The site on this target, a DUF2508 domain-containing protein from Paenibacillus, poses a mixed chemical problem. Its helices present aromatic and aliphatic side chains among many charged ones, so a binder must cover greasy surface without stranding the charges beside it.

Target: MGWWDLWRRGSGEEQVKGEDVSWVTFLEVRKAHSEWERAYLMFDEALGQDQIDYAIYILEAAERKYQIHLKYAKSLGLNRSQM

Starting design, a 70-residue helical minibinder: SRQADLEYKVLYLEEFLLRMVERARSEGKVSDDPRESIEAAIAFYLMIARQAGLSEEAAEFARFIRFLIQ

Folding the sequences together gives this model.
Amino acid sequence: MGWWDLWRRGSGEEQVKGEDVSWVTFLEVRKAHSEWERAYLMFDEALGQDQIDYAIYILEAAERKYQIHLKYAKSLGLNRSQM
Amino acid sequence: SRQADLEYKVLYLEEFLLRMVERARSEGKVSDDPRESIEAAIAFYLMIARQAGLSEEAAEFARFIRFLIQ
Repeated sequence: MGWWDLWRRGSGEEQVKGEDVSWVTFLEVRKAHSEWERAYLMFDEALGQDQIDYAIYILEAAERKYQIHLKYAKSLGLNRSQM
Repeated sequence: SRQADLEYKVLYLEEFLLRMVERARSEGKVSDDPRESIEAAIAFYLMIARQAGLSEEAAEFARFIRFLIQ
């Protein structure tokens, strides 16, 4: 349970409204993008074949995760200026 | 060696960029969101290539990537 859950209006059992879904989706896209940027830093810092290969797996996963979130946001009609 | 690591990273990032471009073009004309992601990856690639002493070669590759997504 993250601090976002503590911040949300009402309890966790209340239904998220359409605007709240869009806002949560926007935050998830931003989070995934930040994780991808962090994966680039890990790749930059990696030394030697084993660390670089590990960083490659992390970078590939982070990029894919970002694309998944971005695709979902687009299916809801959100655009990059809102994210 | 450090140089060998940098060259490995540069080669990987070139292949990574090509895959990003392929995905971005798979539905026709490249939209703004994939283009921005690819530009960010180009910036990172150029930074690594500079460390490797490959700035001129990397600039040529970047121009090619940009041509593919314009």

All structures here are computed, and every effect on binding is judged from those models rather than measured. Each step makes substitutions in the reference, the best design so far.

## Step 1: D5S/F16I

In the binder's first helix, D5 hydrogen-bonds to the backbone of target G48 and touches I52, while F16 lies against target W36, E60 and E63. D5S/F16I: probably a worse binder, by prediction. S5 keeps the hydrogen bond, but I16 reaches only E60, and binder M20 loses target W36. Both new side chains are smaller, and either could be responsible.

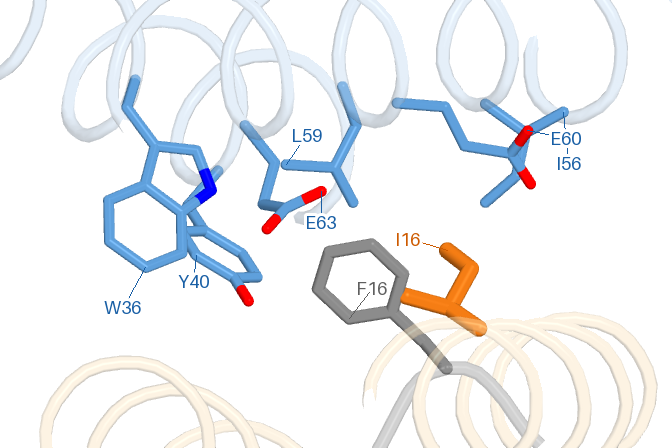
F16I near target W36, E60 and E63, with the old side chain gray, the new one orange and target residues blue. Throughout, dashed lines are the polar contacts of just the one model drawn; the text goes by what most predictions agree on, which may be fewer bonds.

## Step 2: D33R/E36L

In the second helix, binder D33 forms salt bridges with target K74 and R80, and binder E36 with R80. Per the model, D33R/E36L probably lowers affinity sharply. R33 rests on target L70 and M83, and L36 finds no lasting partner. Removing both acids and facing a basic patch with arginine likely explains the drop.

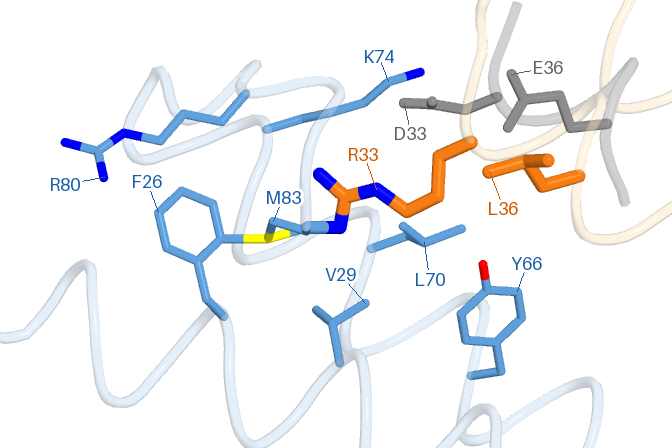
D33R/E36L with target L70, K74, R80 and M83.

## Step 3: D5S/R23K

Binder D5 meets target G48 and I52, while binder R23 pairs with target E63, close to the like charge of R64. The model suggests that D5S/R23K leaves affinity lower than before. S5 again loses I52. The shorter K23 gives up the salt bridge yet stays near R64, plausibly keeping the repulsion without the reward.

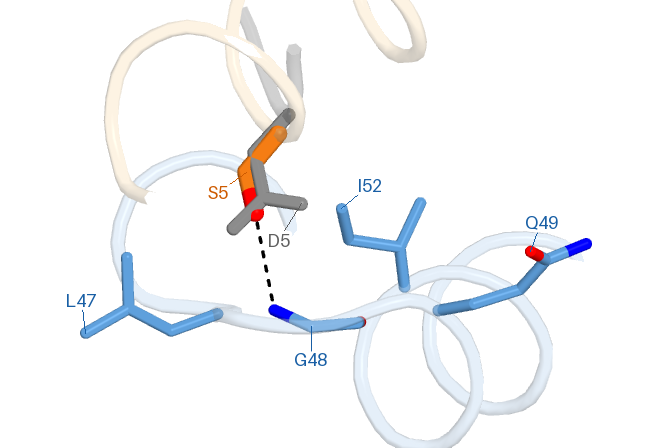
D5S beside target G48, Q49 and I52.

## Step 4: F16M

The ring of binder F16 spans target W36, E60 and E63. According to the structural model, F16M decreases binding. Methionine settles against target Y40 and L59 instead. With the substitution isolated, we can infer that a broad ring fills this space better than a flexible chain.

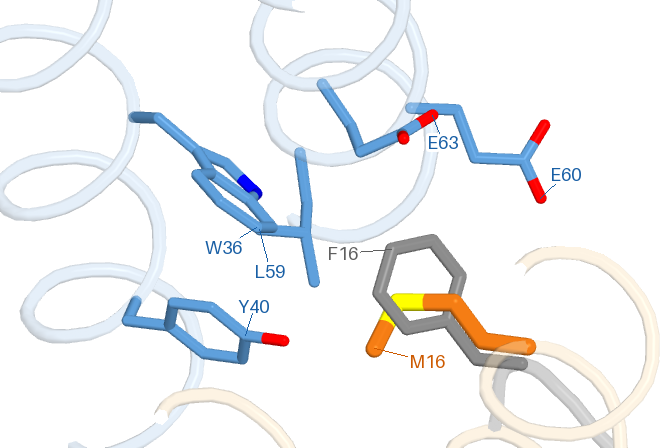
F16M among target W36, Y40, L59, E60 and E63.

## Step 5: D33T/I48Y

Binder D33 pairs with target K74 and R80, and binder I48 touches target D44. D33T/I48Y: a much worse binder, the prediction says. T33 contacts only target L70. Y48 hydrogen-bonds to D44, but binder F44 loses its contact there. As in step 2, the missing acid is a suspect, though tyrosine's bulk may contribute.

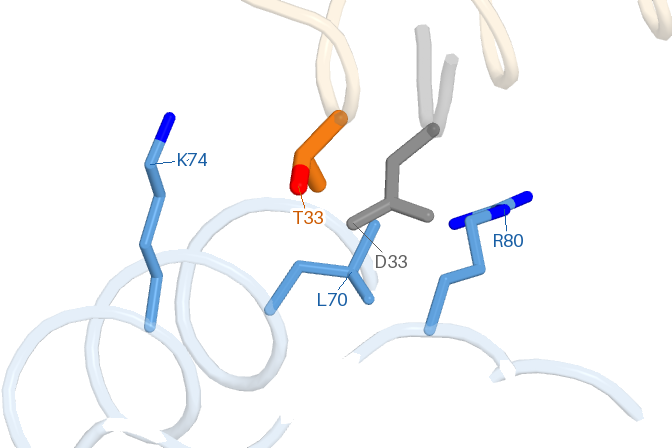
D33T near target L70, K74 and R80.

## Step 6: K9Y/F44Y

Binder K9 hydrogen-bonds to the backbone of target F43, D44 and A46, and binder F44 nestles against target Y40, F43 and D44. Per the model, K9Y/F44Y probably cuts affinity severely. No reliable placement emerges, so new contacts cannot be read. Lysine's ammonium group suits clustered backbone carbonyls in a way tyrosine cannot copy, which may matter here.

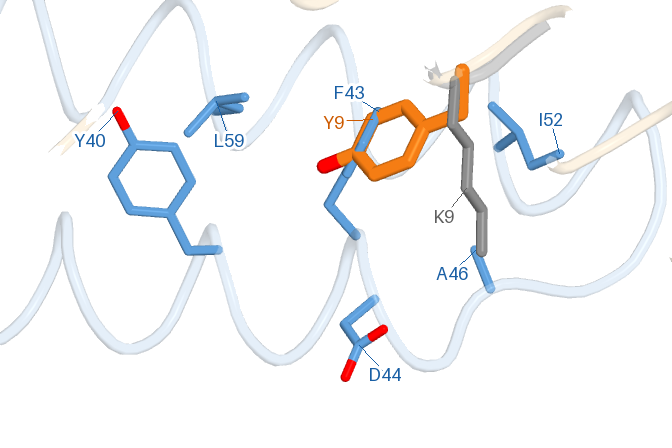
K9Y laid onto the reference pose, near target F43, D44, A46 and I52.

## Step 7: A41G/M47R

In the second helix, binder A41 grazes target Y40, and binder M47 grazes target D44. The model suggests that A41G/M47R leaves affinity higher than before. G41 remains marginal, while R47 forms a salt bridge with D44 as binder I48 withdraws from it. The charge pair is an attractive explanation, although neither substitution is tested alone. This design becomes the reference.

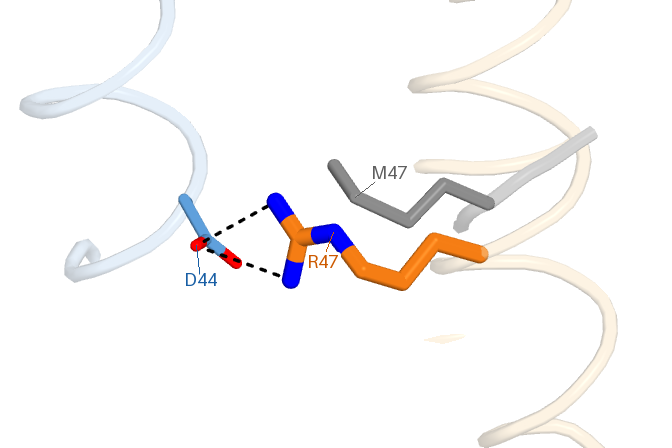
M47R beside target D44.

## Step 8: M20W

Binder M20, in the first helix, leans on target W36. According to the structural model, M20W decreases binding. Tryptophan still touches W36, but binder F16 loses a contact it has with target Y40 in the current reference. The bulky indole may disturb its neighbor's fit.

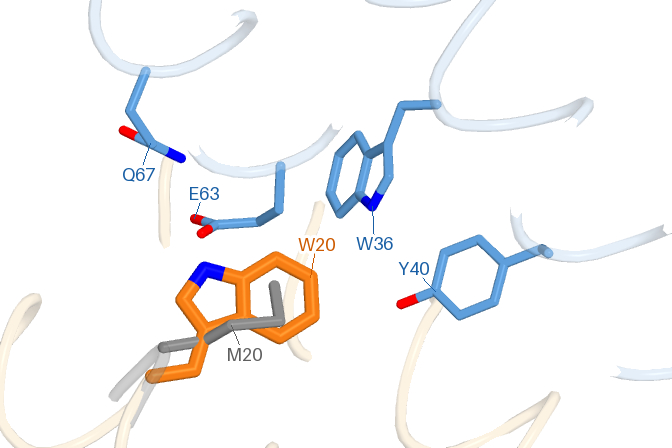
M20W with target W36, Y40, E63 and Q67.

## Step 9: F44G

Binder F44 covers target Y40, F43 and D44. F44G: predicted to be a far weaker binder. Glycine hardly reaches Y40, and binder F16 also loses that residue. Deleting the side chain probably leaves a gap, and glycine may loosen the helix too.

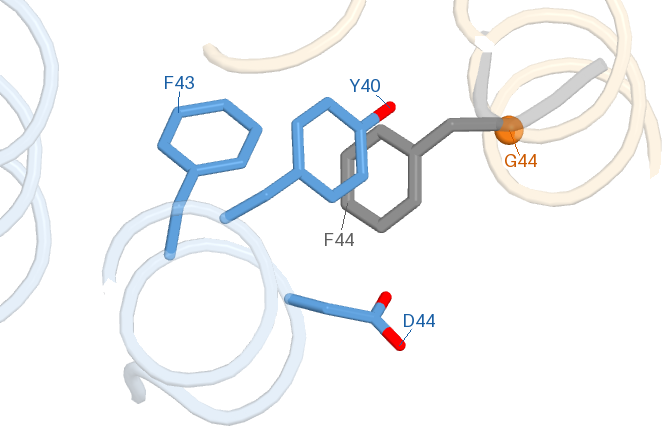
F44G opposite target Y40, F43 and D44.

## Step 10: L13A/R47K

Binder L13 sits against target F43, and binder R47 pairs with target D44. Per the model, L13A/R47K probably lowers affinity a great deal. K47 preserves the salt bridge, whereas A13 no longer holds F43, and scattered gains elsewhere do not compensate. Lost hydrophobic packing is the likelier cause, though the substitutions are not separated.

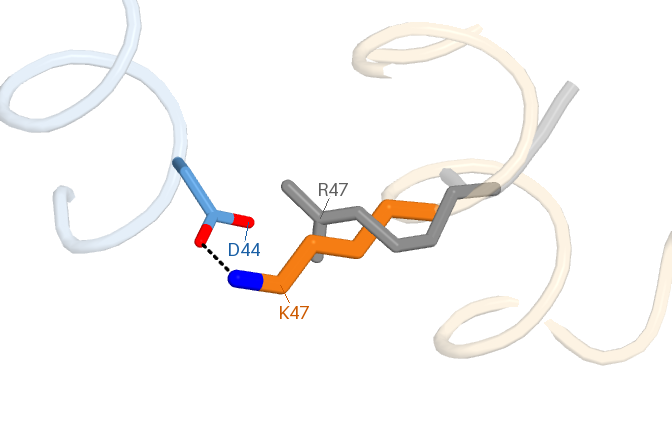
R47K beside target D44.

## Step 11: K9W/I48K

Binder K9 engages the target backbone at F43, D44 and A46, while binder I48 now only brushes target D44. The model suggests that K9W/I48K leaves affinity far lower than before. The complex has no dependable arrangement. This echoes step 6, where a ring also replaces K9, but both cases include a second substitution.

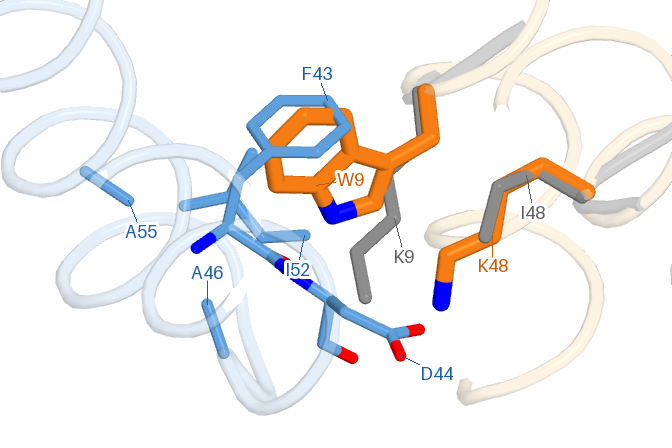
K9W/I48K laid onto the reference pose, near target F43, D44, A46 and I52.

## Step 12: D5Y/R47N

Binder D5 contacts target G48 and I52, and binder R47 bridges to target D44. According to the structural model, D5Y/R47N greatly decreases binding. The binder's position is too uncertain to interpret. Asparagine cannot form the salt bridge, and tyrosine might crowd the target's loop.

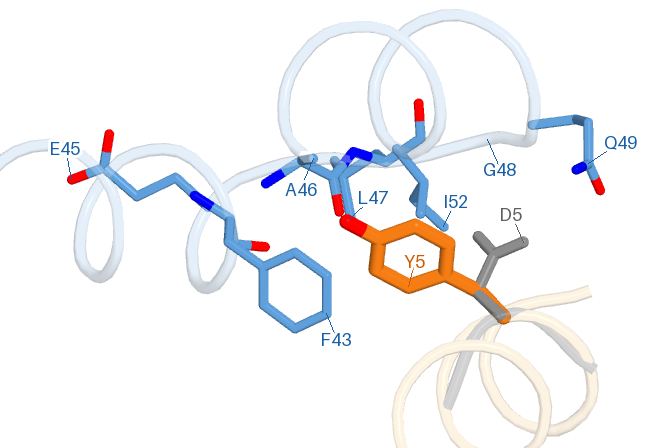
D5Y laid onto the reference pose, near target L47, G48, Q49 and I52.

## Step 13: M20L/F44R

Binder M20 touches target W36, and binder F44 touches target Y40, F43 and D44. M20L/F44R: probably a neutral change in predicted binding. L20 contacts W36 and E63, R44 keeps Y40, and binder I48 picks up F43, while binder D33 loses its bridge to target R80. Arginine's long side chain may supply packing that glycine could not, or gains may offset losses. The reference stays.

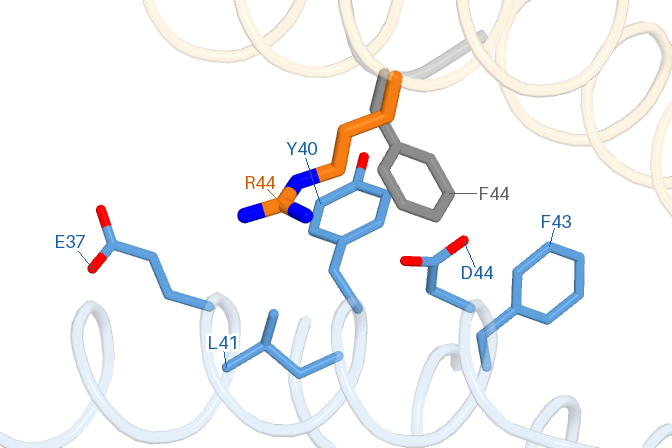
F44R among target Y40, F43 and D44.

## Step 14: P34Q

Binder P34, in the second helix, scarcely reaches target K74. Per the model, P34Q probably boosts affinity. Q34 merely skims target Q67, so its own contacts do not explain the gain. Farther away, binder Y8, K9 and Y12 gain packing on target D53, A46 and I52 respectively, while Y8 loses I56 and Y12 loses L59 and E60. Replacing proline perhaps lets the helices seat differently. This design becomes the reference.

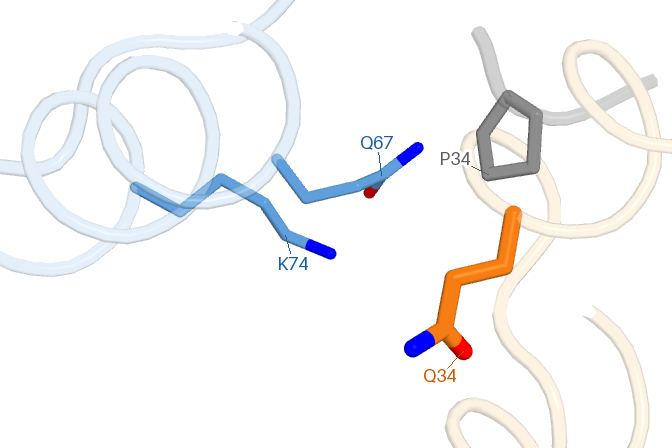
P34Q near target Q67 and K74.

## Step 15: E22A/E60R

Binder E22, in the first helix, and binder E60, in the third, have no persistent target contacts. The model suggests that E22A/E60R leaves affinity about where it was. Neither replacement engages the target, which probably explains why even a charge reversal is tolerated. The reference is unchanged.

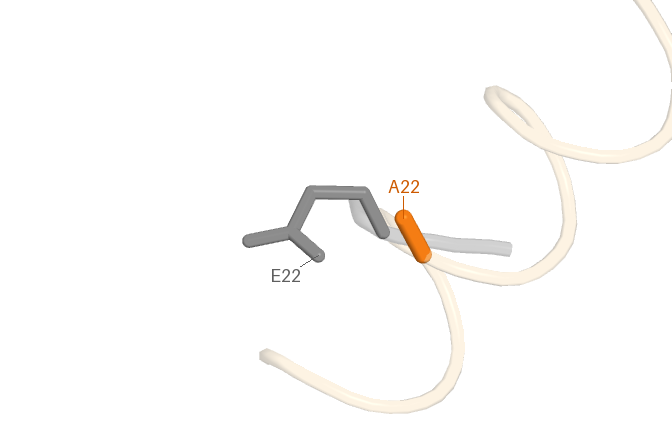
E22A, with no target residue close enough to draw.

## Step 16: M20I/S37N

Binder M20 now touches target W36 and E63, while binder S37 touches W36 and hydrogen-bonds to target Q67. According to the structural model, M20I/S37N strongly decreases binding. The binder shifts, placing I20 on target Y40 and F43, and N37 by the backbone of F43 and A46. Branched isoleucine or the larger asparagine may fit poorly beside W36.

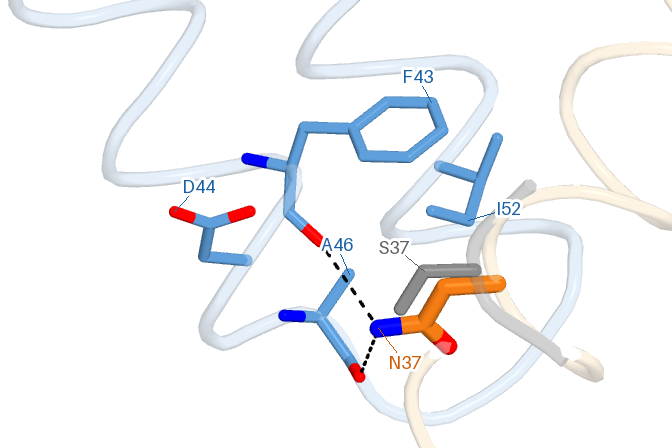
S37N with the old binder laid onto the new pose, near target F43, D44, A46 and I52.

## Step 17: F67S

Binder F67, in the third helix, makes no sustained contact with the target. F67S: expected to be roughly neutral for binding. Serine makes none either, consistent with a position outside the interface. The substitution is not kept.

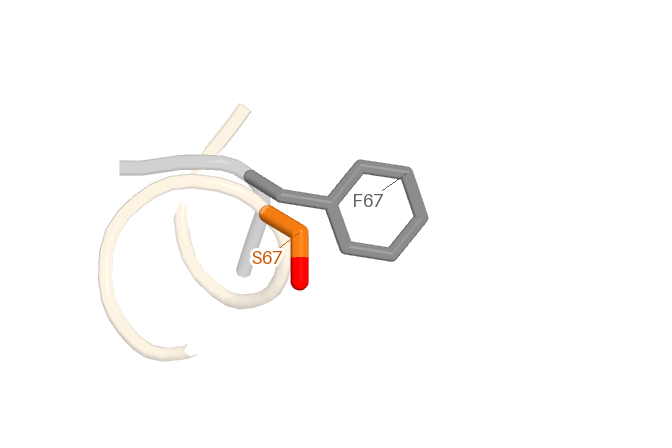
F67S, with no target residue within drawing range.

## What the target asks of a binder

The best design comes from step 14 and carries A41G/M47R/P34Q. It is predicted to bind far better than the start, with a confidently modelled interface.

Final design: SRQADLEYKVLYLEEFLLRMVERARSEGKVSDDQRESIEAGIAFYLRIARQAGLSEEAAEFARFIRFLIQ

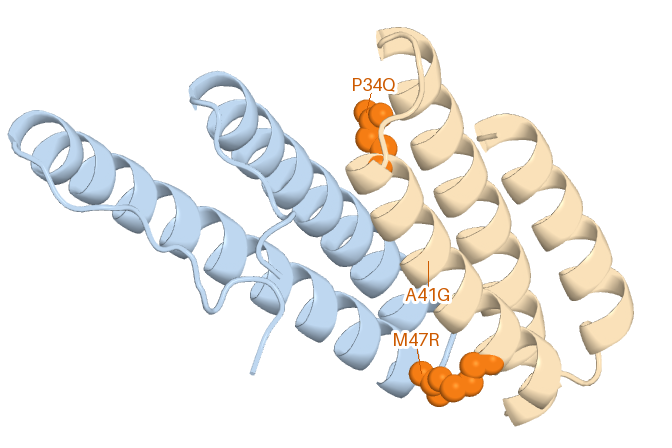
The final complex, with the target pale blue, the binder pale orange and side chains that differ from the start as orange spheres.

The predictions favor a hydrophobic center on the binder: leucine at 13 against target F43, phenylalanine at 16 over Y40 and L59, and methionine or perhaps leucine at 20 against W36. Position 44 appears to need a substantial side chain reaching target Y40, though not necessarily an aromatic one. Binder Y8 and Y12 add packing and hydrogen bonds around target I52 and D53.

Around that center, the models favor matched polar groups: binder D5 and K9 at the target backbone between F43 and G48, arginines at 19, 23 and 47 facing target E60, E63 and D44, and acids at 27, 33 and 36 facing target K71, K74 and R80. Binder S37 meets target Q67, and glutamine is preferred to proline at 34.

The predictions argue against methionine at 16, tryptophan at 20 and glycine at 44. Less certainly, because those substitutions come in pairs, they discourage rings at 5 or 9, alanine at 13, enlarging S37 and removing the acid at 33.